# A nanobody against bacterial transaldolase

The target was a bacterial transaldolase, an enzyme of the pentose phosphate pathway, and the sequence used may cover only part of the protein. The site consisted of two helical stretches and the loops that follow them.

Target sequence: MKLIQDLAKAGVKQNVTALMTLEQVRDVTHALAHGPSAYISVFAGRIADTGCDPLSIMRDALTIMQPYAQLELIWASPRELLNVIQADEIGCHIITVTNDILKKLETIGKDLMEFSLETVKMFRSDAIAAGFELVISEEEAFV

The binder was a 113-residue nanobody, which started as: QVQLQESGGGLVQPGGSLRLSCAASGTILSLNTVGWYRQAPGKERELVASIFADGWTDYAESVEGRFTISRDNVKNTLYLQMNSLKPEDTAMYYCRDFNTKSWGQGTQVTVSS

This is the structural model for those sequences.
């Protein structure tokens, strides 16, 4: 924390990253409180990998940072398209997304019945591609 | 329901002191980040002081060394001790609970000779 505070006092704009706990968010917020604009990156996906709800932690992180308008929260390591919607809903400033998540943006609001049917068609196609096929021969028809 | 009620404002001469109080109900101030804002006529509301759940305090540069934020956990009350008051400190002072996003109704502080 002292290095972060010293850099902030020197006017260095920082992205303090790999945070996962609210205690870390508080400590970093305190270190950056009087410095220039800065980012705090919380690894929400890594939090979720431990079975903890990242949404509640991200929401509480925003509350901790709220007195300091120059600080912005980054939702890092998202795992799914839903995380983009969640980040928007809680007012998270920035979310990092992978190319895979970007491709899924076109599915926002997709009808779930249609999506279910498409999924069933995909399973059928995969089974056919794996060599499951219907065979009818003329010899079988004459026996 | 959250309620925040400020008191202790008034008219004071430059160099004088006032102690503002913010009594809270519907929230527990010791568990939250809470603070004082002020708004002078024609200006935007500005953060004056804050206190975090762990006891860490922070002050705007314009008031550091003169103002002290504290709280009484038994009374569930937030305080702002204001010393060495200047005419520039004249404003409506508001209590804020950052966790509940709640505001008090304000108490007027006027510093004039």
């Amino acid at each position: 924390m002292k290095l972060i505070q010293d850099l902030a006092k020197a006017g260095v704009k920082q992205n303090v990253t790999a945070l996962m706990t609210l205690e870390q968010v508080r400590d970093v917020t305190h270190a950056l409180a009087h410095g220039p604009s800065a980012y705090i990156s919380v690894f929400a996906g890594r939090i979720a990998d431990t079975g903890c709800d990242p949404l509640s932690i991200m929401r509480d992180a925003l509350t901790i940072m709220q007195p300091y308008a120059q600080l912005e929260l980054i939702w890092a390591s998202p795992r799914e398209l839903l995380n983009v919607i969640q980040a928007d809903e809680i007012g998270c400033h920035i979310i990092t997304v992978t190319n895979d998540i970007l491709k899924k943006l076109e599915t926002i609001g997709k009808d779930l019945m249609e999506f279910s049917l498409e999924t069933v068609k995909m399973f059928r196609s995969d089974a056919i591609a794996a060599g499951f096929e219907l065979v009818i021969s003329e010899e079988e028809a004459f026996v | 329901q959250v309620q925040l009620q400020e008191s202790g404002g008034g008219l004071v001469q430059p160099g004088g002191s006032l102690r503002l109080s913010c009594a809270a109900s519907g929230t527990i101030l010791s568990l939250n980040t809470v603070g004082w804002y002020r708004q002078a006529p024609g200006k935007e509301r500005e953060l004056v002081a804050s206190i975090f759940a762990d006891g860490w305090t922070d002050y705007a540069e314009s008031v550091e060394g003169r103002f002290t934020i504290s709280r009484d956990n038994v009374k569930n009350t937030l305080y702002l001790q204001m010393n060495s008051l200047k005419p520039e400190d004249t404003a409506m002072y508001y209590c804020r609970d950052f966790n509940t996003k709640s505001w008090g109704q304000g108490t007027q502080v006027t510093v004039s000779s």

Numbering runs sequentially along each chain, without an antibody scheme. All structures and binding effects here came from computation, not measurement.

In the starting model, the binder's CDR2 set F52 against the target's H30 and Y68, and W56 against H30. Its S50 and D58 both hydrogen-bonded to Y68, and D58 also bonded to target H34. In CDR3, F98 lay against target Q66 and P67, and N99 against T63, while framework L47 also met P67. A script chose the substitutions, making each variant from the running best.

## The CDR3 edge and the CDR2 tryptophan

Engineered into the starting design, F98→I/N99→S loosened predicted binding. The pair replaced the ring over target Q66 and P67 with a branched aliphatic group and shortened the side chain beside T63. The variant could not be placed reliably on the target, so its contacts were unknown, and neither substitution could be blamed alone.

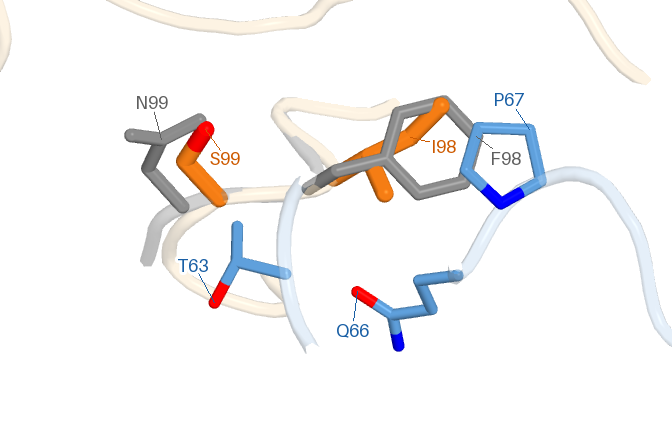
F98→I/N99→S laid onto the earlier pose near target T63, Q66 and P67, with old side chains gray, new ones orange and target residues blue. Here and below, any dashes link polar atoms that lie close in one sampled model; only those that persist from model to model count as bonds in the text.

With W56→F swapped in, the nanobody ended up a weaker predicted binder. Tryptophan had rested against target H30, whereas phenylalanine gave no dependable pose. An aromatic ring alone was apparently insufficient, perhaps because the broader indole covers the histidine better.

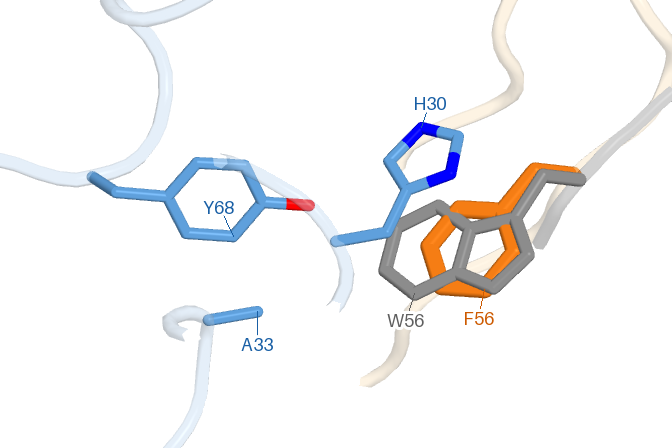
W56→F beside target H30, A33 and Y68.

Computed against the running best, W56→F/N99→G came out negative for binding. On top of the smaller ring at target H30, glycine removed the side chain that met T63, and no clear binding mode emerged. Since W56→F had already lost by itself, this said little about the glycine.

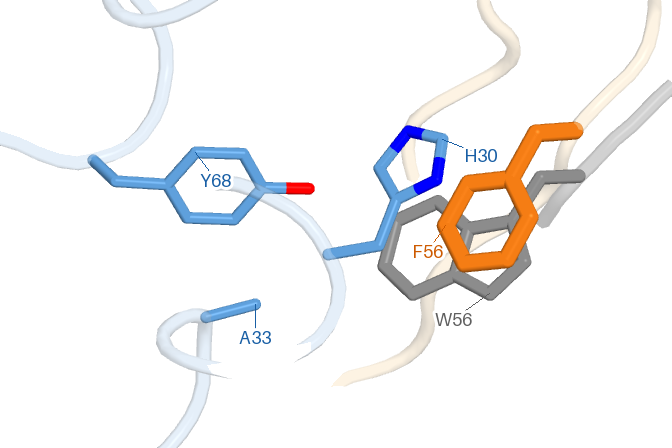
The W56→F substitution of this pair, with target H30, A33 and Y68.

W56→Y rendered the binder less potent in the prediction, again without a trustworthy pose. Tyrosine, like tryptophan, is aromatic and can donate a hydrogen bond. That it lost just as phenylalanine had suggested that the indole's size or shape was what counted against target H30.

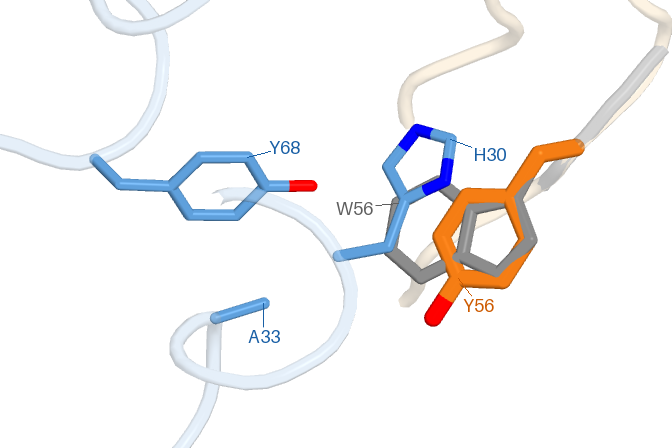
W56→Y laid onto the earlier pose, near target H30, A33 and Y68.

Introduced into CDR3, R96→S weakened modelled binding. The arginine had only grazed target Q66, and the serine variant had no reliable placement, so the contacts did not explain the loss. R96 may help support the conformation of its own loop.

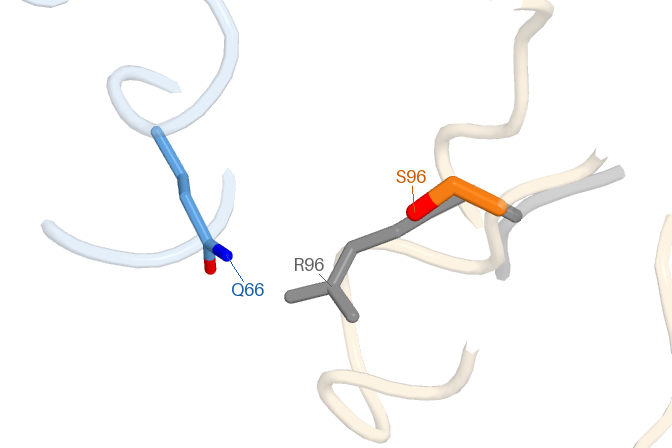
R96→S next to target Q66.

## The loops facing target H30 and Q66

Swapping in F52→N/F98→Y gave a binder expected to be weaker. A small amide replaced the ring against target H30 and Y68, while the ring at Q66 and P67 gained a hydroxyl. Lost aromatic packing was a plausible cost, but the complex was too uncertain to show it, and the two effects were not separated.

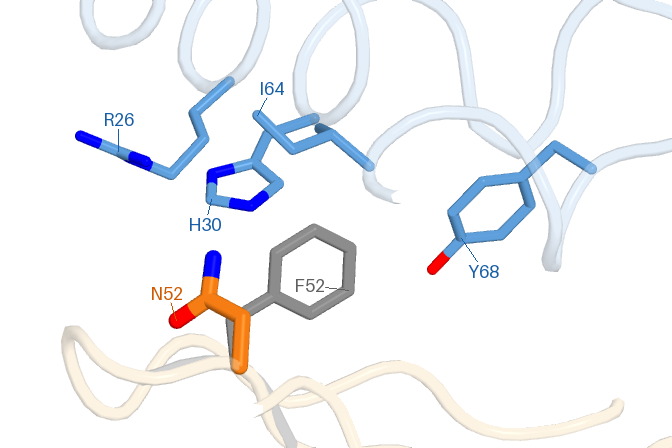
F52→N laid onto the earlier pose, among target R26, H30, I64 and Y68.

Set against the running best, D54→N/N99→D was computed to be unfavorable. The pair removed a negative charge that lay just within reach of target H30 and added one at the contact with T63. No convincing pose resulted. A carboxylate is costly to shield from water, which might have mattered at position 99, though either substitution could have been responsible.

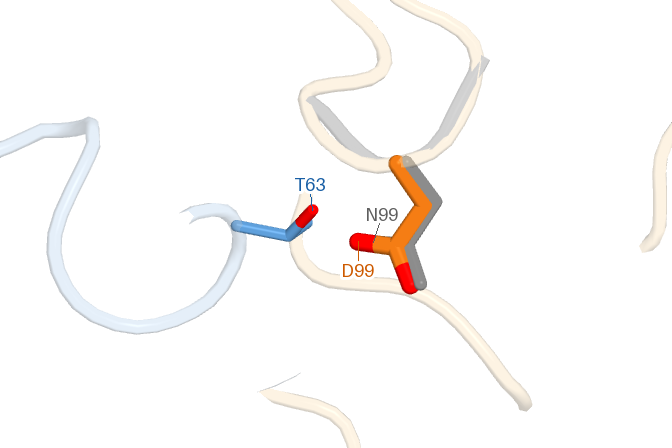
N99→D laid onto the earlier pose, beside target T63.

F98→Y on its own made the nanobody a less potent predicted binder. Phenylalanine had fitted against target Q66 and P67, and the added hydroxyl was enough to leave the placement unresolved. The tip of the ring may have lacked either room or a hydrogen-bonding partner.

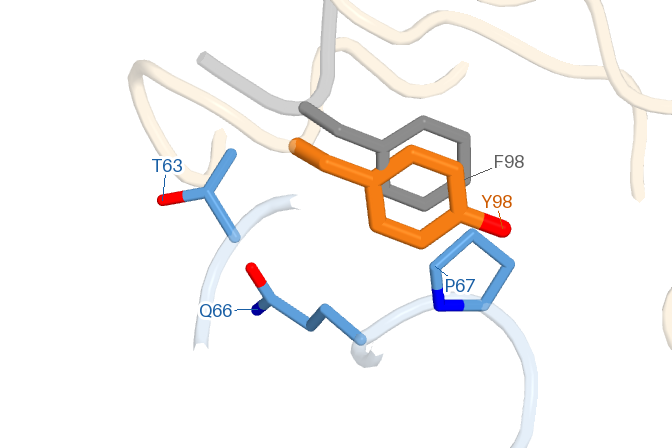
F98→Y with target T63, Q66 and P67.

Built into the running best, R96→M/N99→S loosened computed binding. Methionine kept much of the arginine's length near target Q66 without its charge, and serine offered less surface toward T63. With no dependable model of the complex, the loss could not be assigned to either.

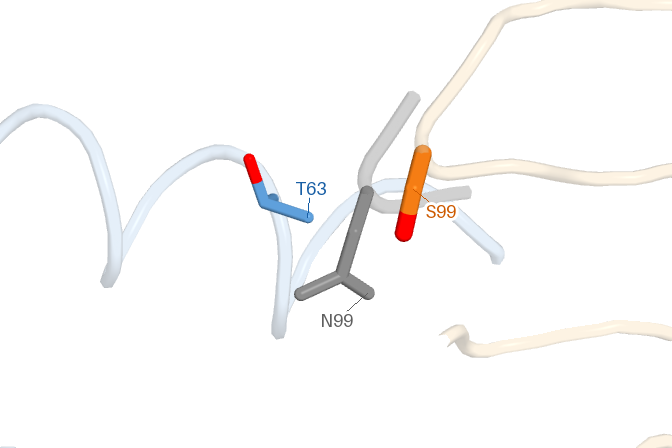
N99→S beside target T63.

With W56→N/F98→Y in place, the binder came out weaker in the prediction and had no settled pose. This altered the aromatic contacts at both target H30 and the Q66–P67 segment. The result agreed with the earlier losses at both positions, although F98→Y alone could have accounted for it.

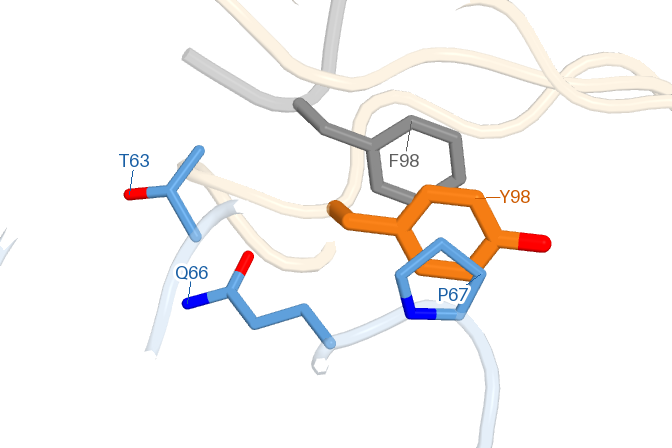
The F98→Y substitution of this pair, near target T63, Q66 and P67.

The computed comparison of R96→N/F98→W with the running best was negative for binding. Both original residues had faced target Q66, F98 the more closely, and their replacements could not be located with confidence. The indole may have been too bulky beside P67, but replacing R96 alone had also hurt. The starting design remained the running best.

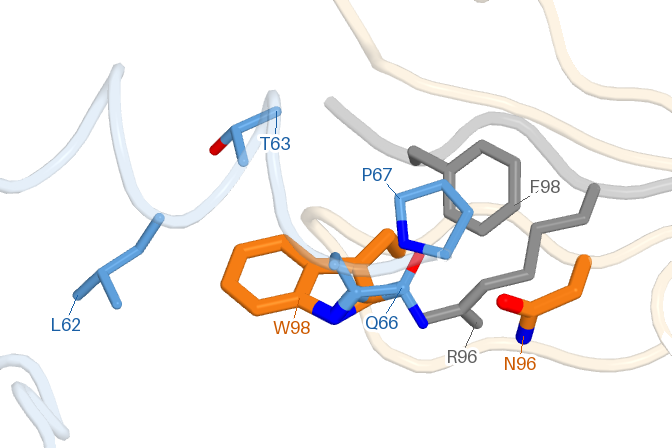
R96→N/F98→W with target L62, T63, Q66 and P67.

## Around target P67 and Y68

F52→Y rendered the binder more potent in the prediction. The ring kept its contacts with target H30 and Y68, and the tyrosine now also lay against I64 and hydrogen-bonded to its backbone. The likely benefit was a directional anchor added without sacrificing the existing packing. This variant became the running best.

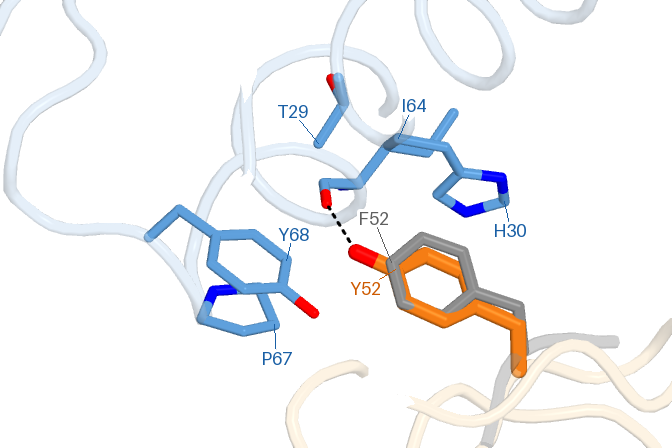
F52→Y among target T29, H30, I64, P67 and Y68.

Engineered into this new background, F98→Y greatly loosened predicted binding. Where phenylalanine had sat against target Q66 and P67, tyrosine once more left no credible pose. The same added hydroxyl thus helped at position 52 and hurt at 98, presumably because only the former offered it a suitable partner.

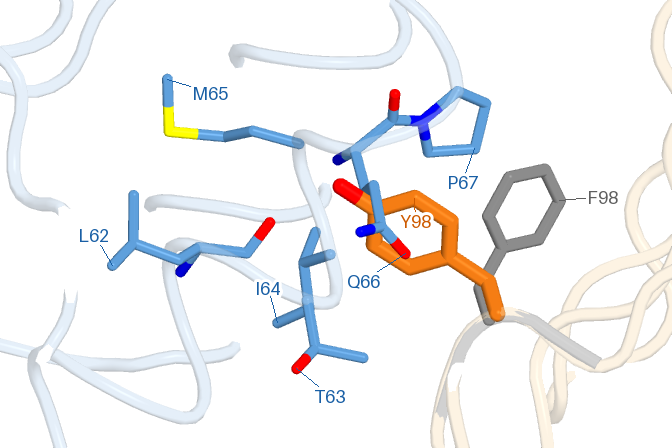
F98→Y laid onto the earlier pose, along target L62 to P67.

Swapping in D58→E left a far weaker predicted binder, with no reliable placement. Aspartate had nestled against target H34 and Y68 and hydrogen-bonded to both. Glutamate carries the same charge one methylene farther out, so these bonds seemed to depend on precise reach.

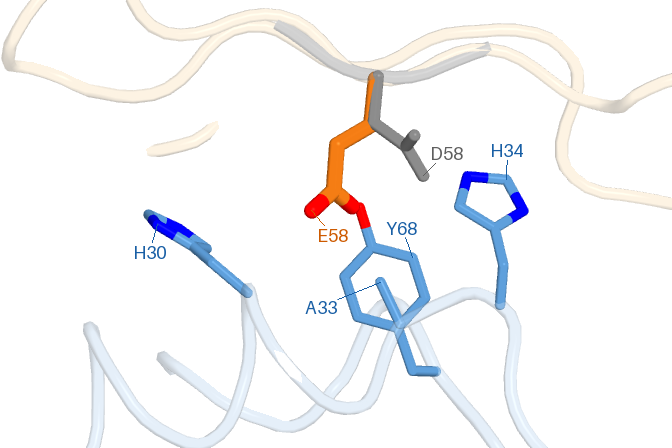
D58→E laid onto the earlier pose, near target H30, A33, H34 and Y68.

## CDR1 and CDR2 along the helices

Computed against the running best, V34→L/A53→D was positive for binding. Neither original residue had made steady contact with the target. L34 still made none, but D53 formed a salt bridge with target R26. That charge pair was the more obvious explanation, although leucine may have contributed through the nanobody's own packing, and neither was tested alone. Both were carried forward with Y52.

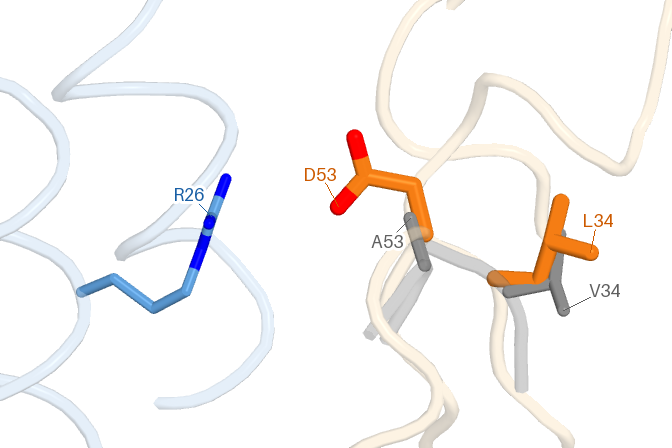
V34→L/A53→D with target R26.

T33→I made the binder more potent in the model. Threonine had only brushed target P67, whereas isoleucine settled against T63 and I64. Nearby binder L31 also gained contacts with target D60, T63 and I64, while a salt bridge that binder D54 had by then formed with target R26 was lost. Isoleucine keeps threonine's β-branching but is larger and nonpolar, and the better coverage of the helix apparently outweighed that loss. The substitution was kept.

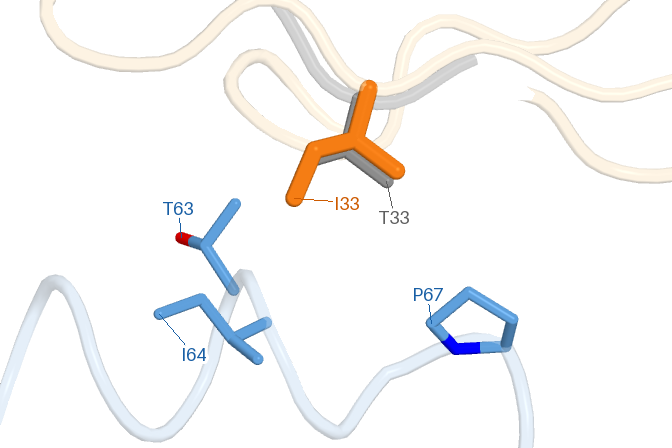
T33→I beside target T63, I64 and P67.

Introduced together, Y52→W/D58→H sharply weakened predicted binding. W52 still met target H30, I64 and Y68 and added T29, but gave up the tyrosine's contact with P67 and its bond to the I64 backbone. H58 stayed against target H34 and Y68 without hydrogen-bonding to either. Elsewhere, binder D54 regained its bridge to target R26, while binder L31 parted from I64 and N99 from T63. Packing seemed a poor replacement for the hydrogen bonds, though the cost could not be divided between the substitutions. Neither was kept.

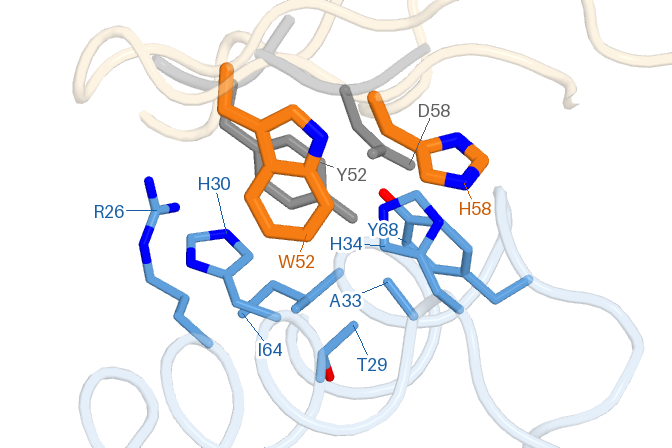
Y52→W/D58→H among target R26, T29, H30, H34, I64 and Y68.

## The interface as a whole

The best design overall carried T33→I/V34→L/F52→Y/A53→D. It was predicted to bind far better than the start, although its modelled interface was only moderately certain.

Final sequence: QVQLQESGGGLVQPGGSLRLSCAASGTILSLNILGWYRQAPGKERELVASIYDDGWTDYAESVEGRFTISRDNVKNTLYLQMNSLKPEDTAMYYCRDFNTKSWGQGTQVTVSS

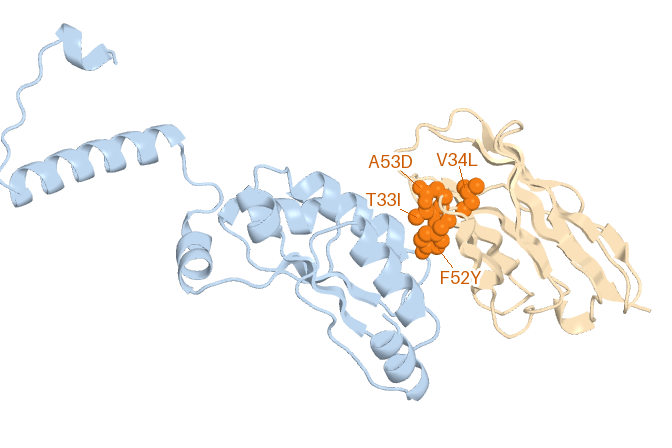
The final complex, with the target pale blue, the binder pale orange and the side chains that differ from the start as orange spheres.

The predictions favored a CDR2 that combined aromatic packing with well-placed hydrogen bonds. That meant tyrosine at 52 to cover target H30, I64, P67 and Y68 and bond to the I64 backbone, tryptophan at 56 against H30 and Y68, and a short aspartate at 58 to bond to H34 and Y68. In CDR3, they favored keeping phenylalanine at 98 over target Q66 and P67, along with R96. The case for binder N99 at target T63 was less clear, since it was never changed alone. Binder L47, S50 and K101 met target P67, Y68 and Q66 respectively, but were not varied.

The predictions disfavored smaller rings at 56, a hydroxyl on the ring at 98, a longer acid at 58, and giving up the hydrogen bonds at 52 and 58 together. They favored leaving that core intact and extending its edges: a nonpolar isoleucine at binder position 33, working with L31 against target T63 and I64, and an aspartate at 53, tested only alongside L34, facing the target's R26.